Client: A lone tryptophan stands out in the binding site of my target, a TrmB N-terminal domain-containing transcription regulator from Thermoplasmata.

The target sequence is: MAEKVRKKLGEVLKQWGFGEIEADIFAILATKDKLTAKEISKEAGCAYSTTINSLNSLRRMGYVERTRKNRKFVYSANLDFVKIIDREINKISGLLNDLKQEIHKLGGKYKEGIKELAIKVEKALKYLEKKKNVKEGVK

My starting minibinder is: MSELERRVKIFIDLLYDVFGQDNEDVKEFERDSNEFLEIVLDIIKSVPSLAPYFMRFGAQYFIEAFLKMRRKANS

Predicted complex (target, then binder):
Amino acid sequence: MAEKVRKKLGEVLKQWGFGEIEADIFAILATKDKLTAKEISKEAGCAYSTTINSLNSLRRMGYVERTRKNRKFVYSANLDFVKIIDREINKISGLLNDLKQEIHKLGGKYKEGIKELAIKVEKALKYLEKKKNVKEGVK
Amino acid sequence: MSELERRVKIFIDLLYDVFGQDNEDVKEFERDSNEFLEIVLDIIKSVPSLAPYFMRFGAQYFIEAFLKMRRKANS
């Protein structure tokens, strides 16, 4: 995979709100095989302690996993986002269901403008349920 | 153009750049992303406080798509 892909991915992730160092480290791991923290530090051009802190942050968010190889910790991009996506779907669906409940509490009051919003909330809930169930083997 | 639309377009452009302009998986993902945008943009206009949640979902969903397509291309 070309250096161009790694650089572009890093730049896109920064625009999506990743920390600058976290974006670069994730882009390295998404384009390469498992690496040690020392190898990542060298590739990213970051101090070892900064690299460890960013790897721990990425692990907490679920983007990076750590395993052992030859008694050393190695890091890789997590290729299964199912748990992460399920958590985000549940969060948004909860907020949308709360909104739906608030609309129902209004009864017929503000019926015209609120009815359009209720329809769109239902469409969003349906879309999210479809995405949640794409991988039946994981719940 | 809303911030969510802009971010989605940037990521779709990345997928085409990496996997090819005629890649069928990227075309399908683009169609799904347009469906997502059509559904949620009016919600965000009505309830702006929901935008960060849809943006976070979008980021994670799009990253998964990138990794999945990369894995398929390498197999």

Consultant: Every structure and outcome here is a computer prediction, not a measurement. Each trial mutates the binder and is compared with the working design, the best version so far.

Client: Rate Phe54→Val: helps, hurts, or neutral?

Consultant: It is predicted to hurt. Phe54, on the binder's third helix, rests against the target's Ile92 and Leu96. With valine, no reliable bound arrangement emerges, perhaps because it is too short to reach those hydrophobic partners. Phe54 stays.

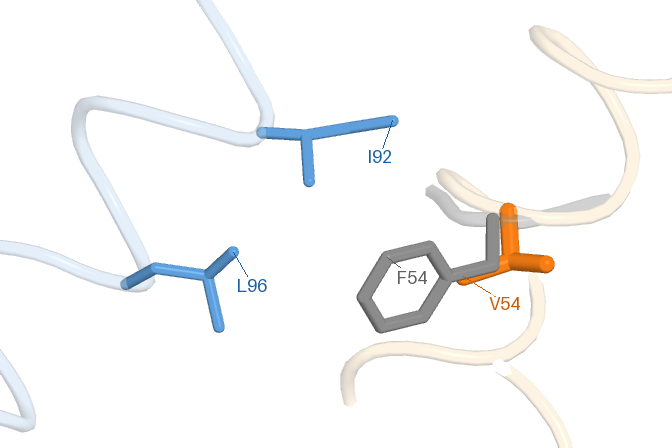
Phe54→Val near target Ile92 and Leu96, with the old side chain gray, the new one orange and target residues blue. Here and below, any dashes link polar atoms that lie close in one sampled model; the text counts only contacts that most of the models share.

Client: How would Phe57→Asn change the interaction?

Consultant: It would greatly weaken predicted binding, so Phe57 stays. This third-helix ring lies among the target's Ile89, Ile92, Tyr127 and Leu128. A small polar amide probably suits that greasy patch poorly, and the binder can no longer be placed with confidence.

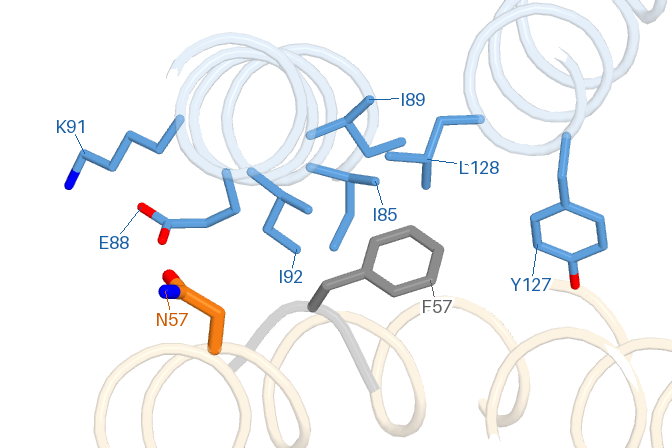
Phe57→Asn among target Ile89, Ile92, Tyr127 and Leu128.

Client: Should I expect Arg70→Tyr to leave binding intact, or change it?

Consultant: Expect a change for the better, and Tyr70 joins the working design. Late in the third helix, arginine hydrogen-bonds to the backbone of the target's Ala30 and Thr31. Tyrosine instead lies against target Val5 and Thr31, suggesting that ring packing is worth more here than those bonds. The binder's Arg7 and Val8 also gain contacts with the target's tryptophan, Trp16.

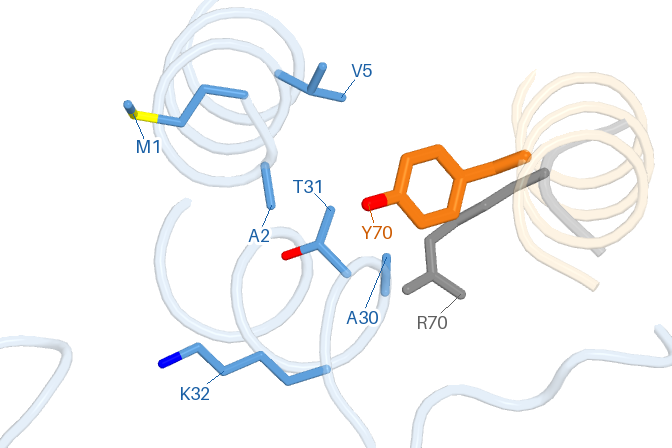
Arg70→Tyr beside target Val5, Ala30 and Thr31.

Client: Does Val47→Ile with Phe62→Trp help, hurt, or do neither?

Consultant: The pair hurts badly in the prediction and is dropped. At loop position 47, isoleucine keeps valine's contact with target Leu99 and adds Leu117. Third-helix Phe62 has no steady partner in this working design, whereas tryptophan reaches target Trp16. Extra bulk may disturb the fit, but neither mutation can be blamed alone.

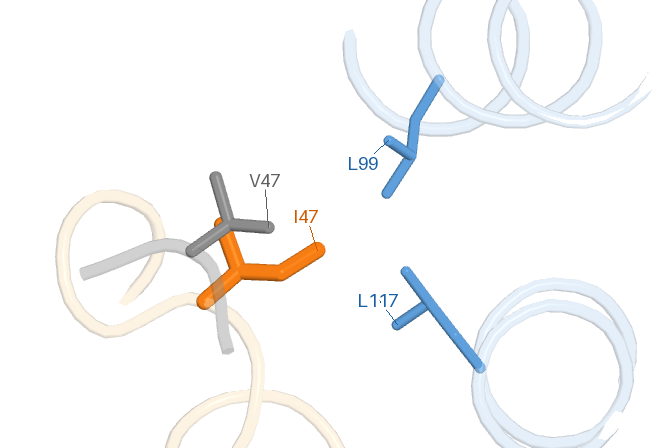
Val47→Ile beside target Leu99 and Leu117.

Client: What would Tyr70→Ser do to the interaction?

Consultant: It would weaken the modelled interaction, so Tyr70 stays. Serine only grazes the target's Val5 and loses Thr31, while the binder's first helix loses some packing against target Val5, Leu9 and Val12. The ring may help seat this whole end of the interface.

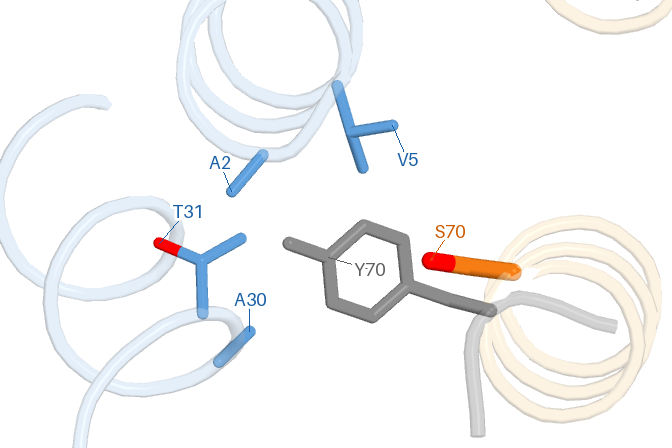
Tyr70→Ser near target Val5 and Thr31.

Client: Would Val47→Tyr leave binding intact?

Consultant: No, predicted binding changes for the worse, and Val47 remains. Like isoleucine, tyrosine touches the target's Leu117 as well as Leu99, but binder Asp42 stops packing against target Lys120. This loop may accommodate larger side chains poorly, even when they add a contact.

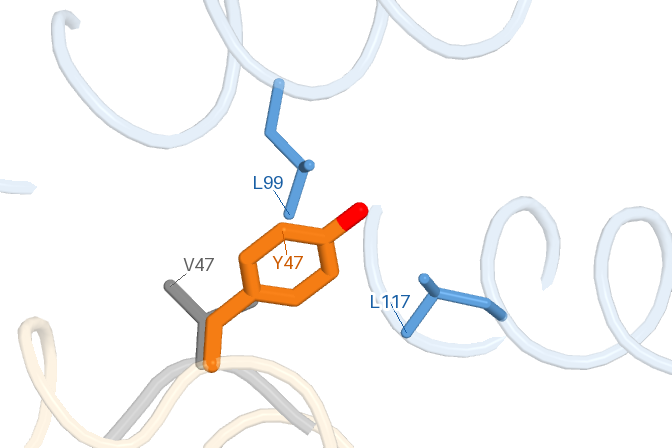
Val47→Tyr beside target Leu99 and Leu117.

Client: How do you rate Leu14→Phe?

Consultant: It is predicted to help, and Phe14 is carried forward. Both side chains reach from the first helix to the target's Lys8, Leu9 and Val12. The broader ring may cover that surface more fully, though the unchanged partners don't establish why it wins.

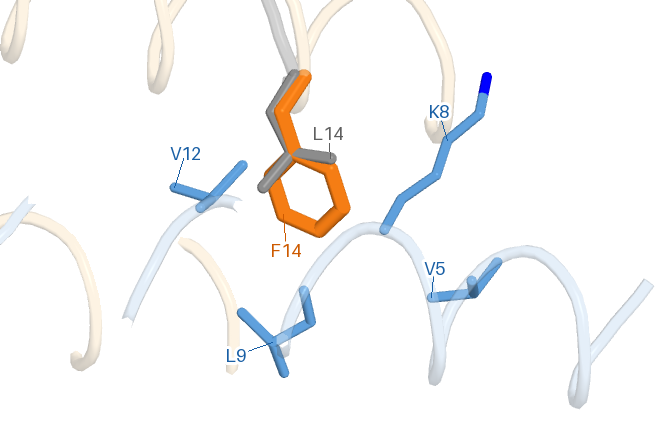
Leu14→Phe against target Lys8, Leu9 and Val12.

Client: How would Leu4→Ala with Asp32→Ser change the interaction?

Consultant: They likely wouldn't change it, by the prediction, and neither is kept. First-helix Leu4 only brushes target Trp16, so alanine gives up little. On the second helix, serine still hydrogen-bonds to target Tyr127 but loses aspartate's salt bridge to target Lys131. That bridge seems dispensable, although new packing by binder Phe36 and Ile43 may compensate.

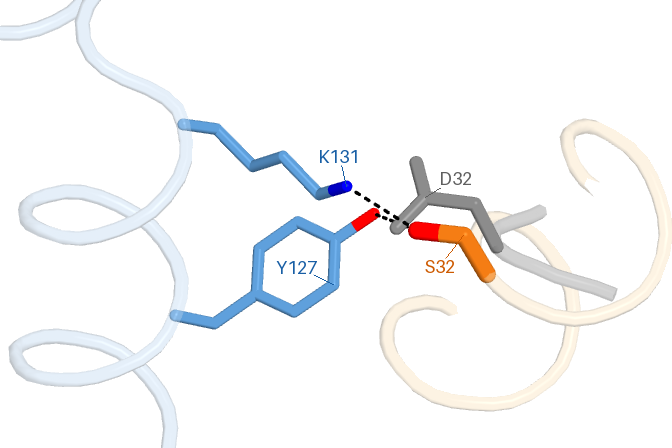
Asp32→Ser near target Tyr127 and Lys131.

Client: Should I expect Phe66→Trp to change binding?

Consultant: Expect a change for the worse, so Phe66 stays. From the third helix, phenylalanine covers the target's Val5 and Leu9. Tryptophan keeps Leu9 but trades Val5 for the target's Ala30 and Thr31, suggesting that the larger ring settles in a less useful place.

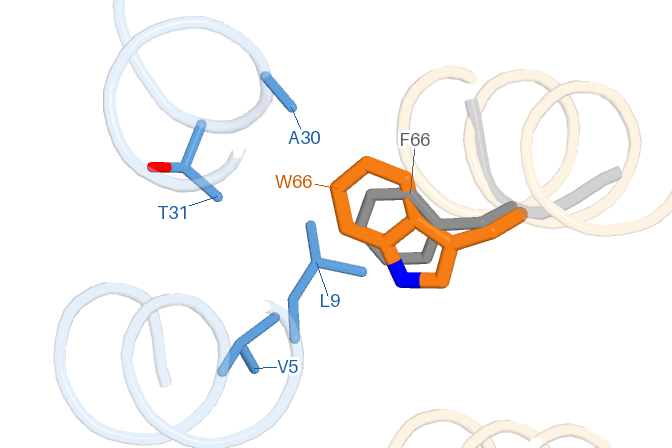
Phe66→Trp among target Val5, Leu9, Ala30 and Thr31.

Client: Rate Leu67→Phe: helps, hurts, or neutral?

Consultant: Neutral, as computed, so Leu67 stays. This third-helix leucine meets the target's Ala30 and Phe81, while phenylalanine meets its Phe26, Ala30 and Leu79. That looks like an even exchange of hydrophobic contacts.

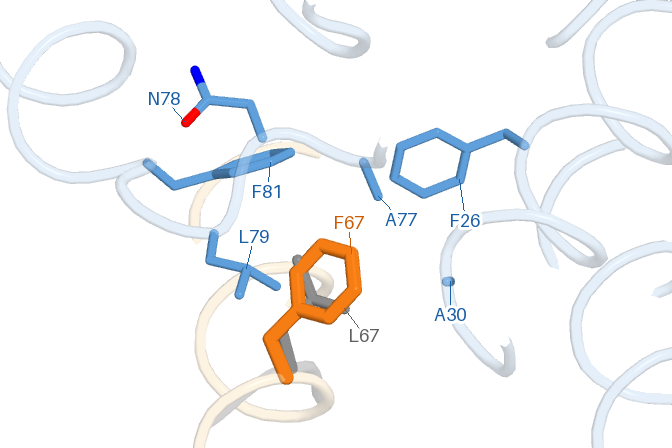
Leu67→Phe among target Phe26, Ala30, Leu79 and Phe81.

Client: How would Phe57→Leu change the interaction?

Consultant: It would strengthen predicted binding, and Leu57 enters the working design. Leucine retains the target's Ile89 and Ile92, gives up its Leu128 and picks up its Glu88. Taken with the asparagine trial, this suggests the position needs hydrophobic character, with leucine's shape fitting better than a ring.

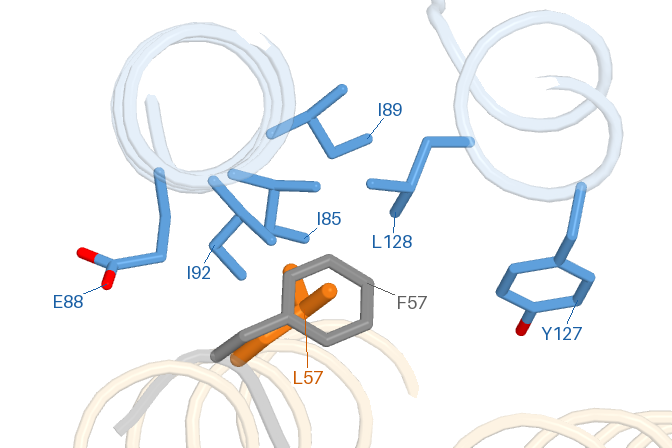
Phe57→Leu among target Glu88, Ile89, Ile92 and Leu128.

Client: Would Arg7→Lys leave binding intact, or change it?

Consultant: It is expected to leave it intact, and Arg7 stays. Both long, positive side chains reach from the first helix to lie against target Trp16. A hydrogen bond shifts from that residue's backbone to the backbone of neighboring Gln15, apparently at little cost.

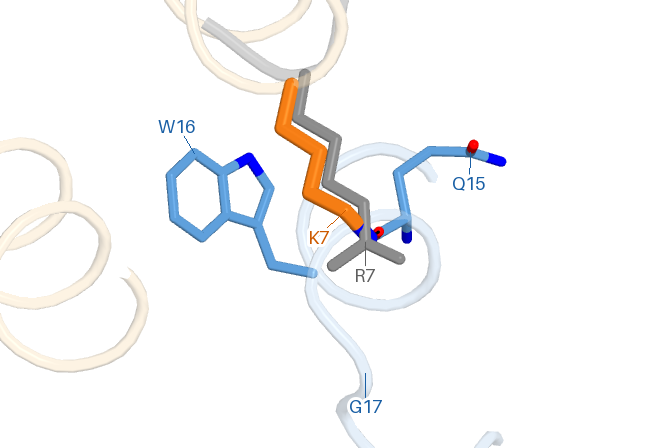
Arg7→Lys beside target Gln15 and Trp16.

Client: Does Ile63→Trp help, hurt, or do neither?

Consultant: It hurts predicted binding severely, so Ile63 stays. This third-helix isoleucine nestles among the target's Leu13, Phe26, Tyr63 and Phe81. Tryptophan also touches target Leu9 and Ala30, but probably overfills the pocket. The binder's first helix meanwhile loses contacts with target Gln15 and Trp16.

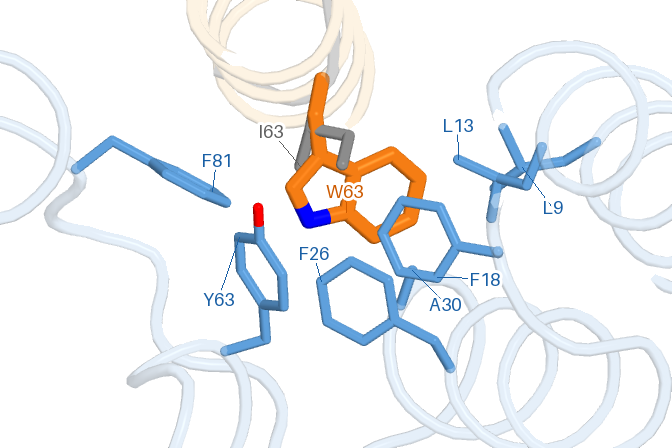
Ile63→Trp among target Leu13, Phe26, Tyr63 and Phe81.

Client: What would Phe62→Ala do to the interaction?

Consultant: Likely nothing, according to the prediction, and Phe62 is retained. Neither side chain has a lasting target contact in this working design, which may explain why removing the ring costs so little.

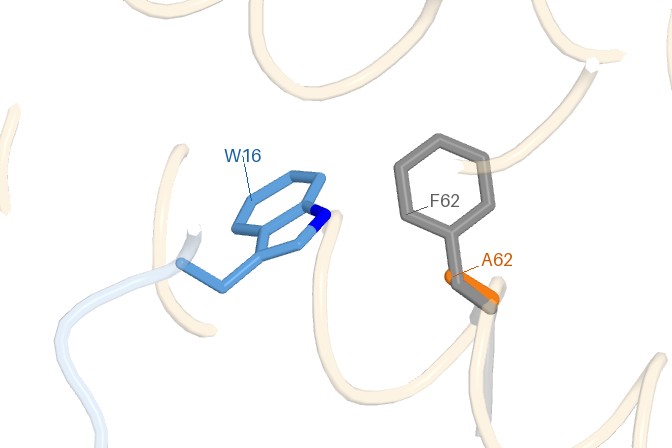
Phe62→Ala near target Trp16.

Client: Should I expect Phe11→Ser with Met55→His to leave binding intact?

Consultant: Expect a change for the better, and both are carried forward. First-helix Phe11 lies against the target's Val12 and Trp16, whereas serine hydrogen-bonds to Trp16. On the third helix, Met55 presses against that same tryptophan, while histidine only skims it. Binder Arg6 and Arg7 also gain contacts with target Gln15. Trp16 may favor less crowding and a polar partner, but the credit belongs to the pair.

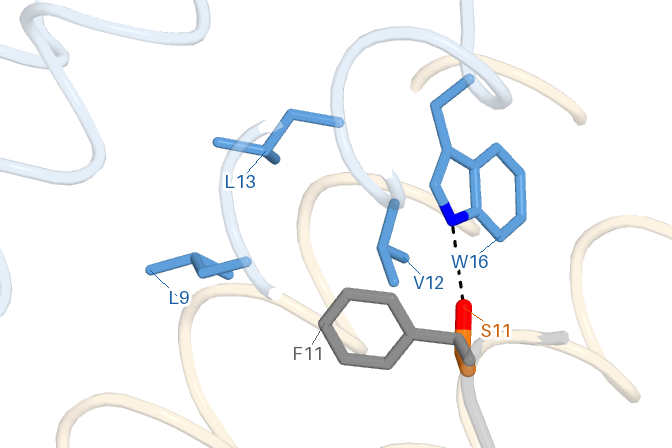
Phe11→Ser beside target Val12 and Trp16.

Client: How do you rate Leu4→Arg with Phe54→Tyr?

Consultant: They are predicted to hurt, and both are dropped. Arginine loses the packing that Leu4 now makes against target Trp16. Tyrosine keeps phenylalanine's contact with target Ile92 but brings a hydroxyl to a hydrophobic area. Either could be responsible.

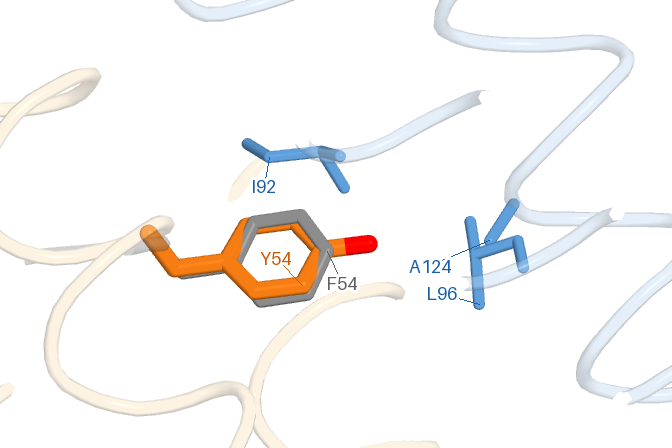
Phe54→Tyr near target Ile92, Leu96 and Ala124.

Client: How would Arg7→Lys change the interaction now that Ser11 and His55 are present?

Consultant: Again, little change is predicted, and Arg7 stays. Lysine still lies against the target's Gln15 and Trp16 but lacks arginine's hydrogen bond to the Gln15 backbone. Packing seems to matter more here than that bond.

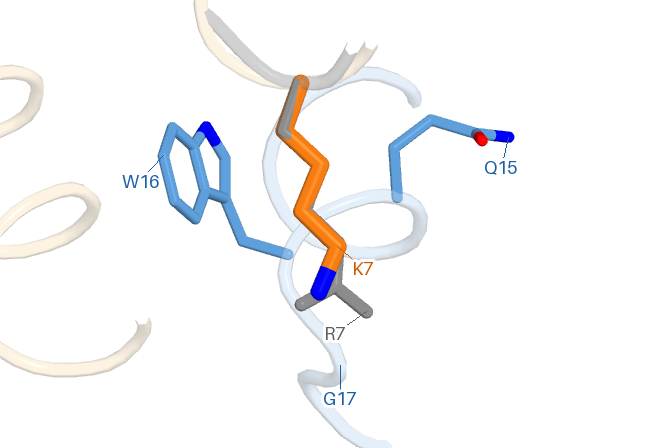
Arg7→Lys near target Gln15, Trp16 and Gly17.

Client: Would Asp42→Pro with Leu67→Met leave binding intact, or change it?

Consultant: Modelled binding stays intact, and neither is adopted. Proline keeps aspartate's contact from the second helix to target Lys120, despite its tendency to disrupt helices. Methionine keeps leucine's partners and adds target Phe26 and Leu79, consistent with position 67 accepting various hydrophobic shapes.

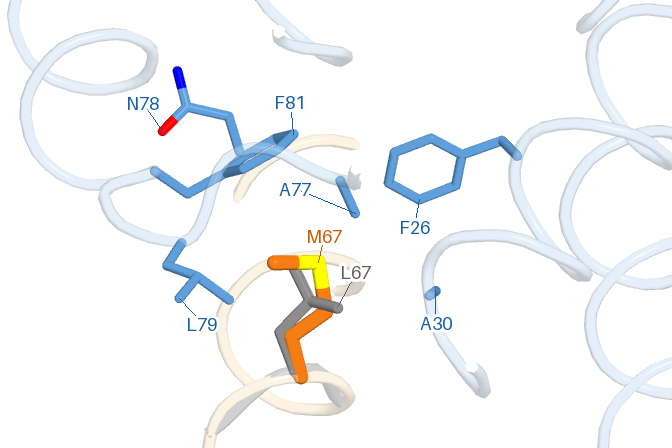
Leu67→Met among target Phe26, Ala30, Leu79 and Phe81.

Client: Rate Asp42→Thr with Ala59→Leu: helps, hurts, or neutral?

Consultant: Neutral in the prediction, so the working design stands. Threonine keeps target Lys120 and adds Glu116, while third-helix leucine keeps target Trp16 and adds Phe18. Losses elsewhere may offset these gains, including binder Gln60's hydrogen bond to target Tyr63.

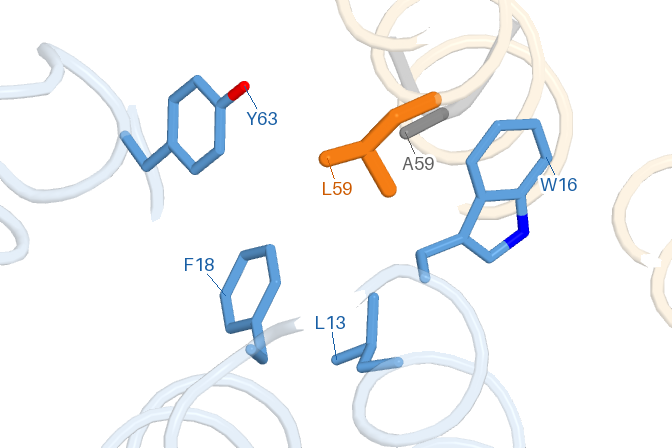
Ala59→Leu near target Trp16, Phe18 and Tyr63.

Client: Which design comes out best overall?

Consultant: The one carrying Phe11→Ser, Leu14→Phe, Met55→His, Phe57→Leu and Arg70→Tyr. Its predicted binding is far better than the starting design's, and its interface is modelled with confidence.

Its sequence is: MSELERRVKISIDFLYDVFGQDNEDVKEFERDSNEFLEIVLDIIKSVPSLAPYFHRLGAQYFIEAFLKMYRKANS

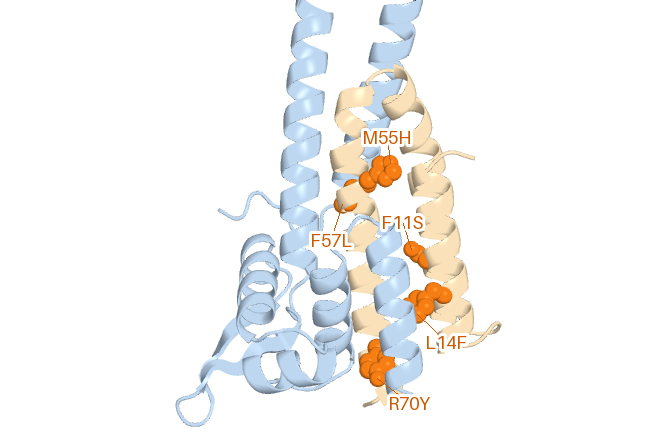
The whole final complex, with the target pale blue, the binder pale orange and side chains that differ from the start as orange spheres.

Client: So what does this target want from a binder?

Consultant: The predictions favor a third helix with carefully sized hydrophobic side chains. That means Phe54 and Leu57 against the target's Ile92 patch, Ile63 in its largely aromatic pocket, and Phe66 and Tyr70 over its Val5 and Thr31. On the first helix, they favor Phe14 against target Lys8, Leu9 and Val12. Around target Trp16, they favor hydrogen-bonding Ser11 together with His55.

Binder positions 7 and 67 appear to accept chemically similar replacements, 62 tolerates alanine, and 32 and 42 look forgiving in paired trials. The predictions disfavor a small side chain at 54 or 70, a small polar one at 57, tryptophan at 63 or 66, and extra bulk at 47. Touching more of this target does not by itself improve predicted binding.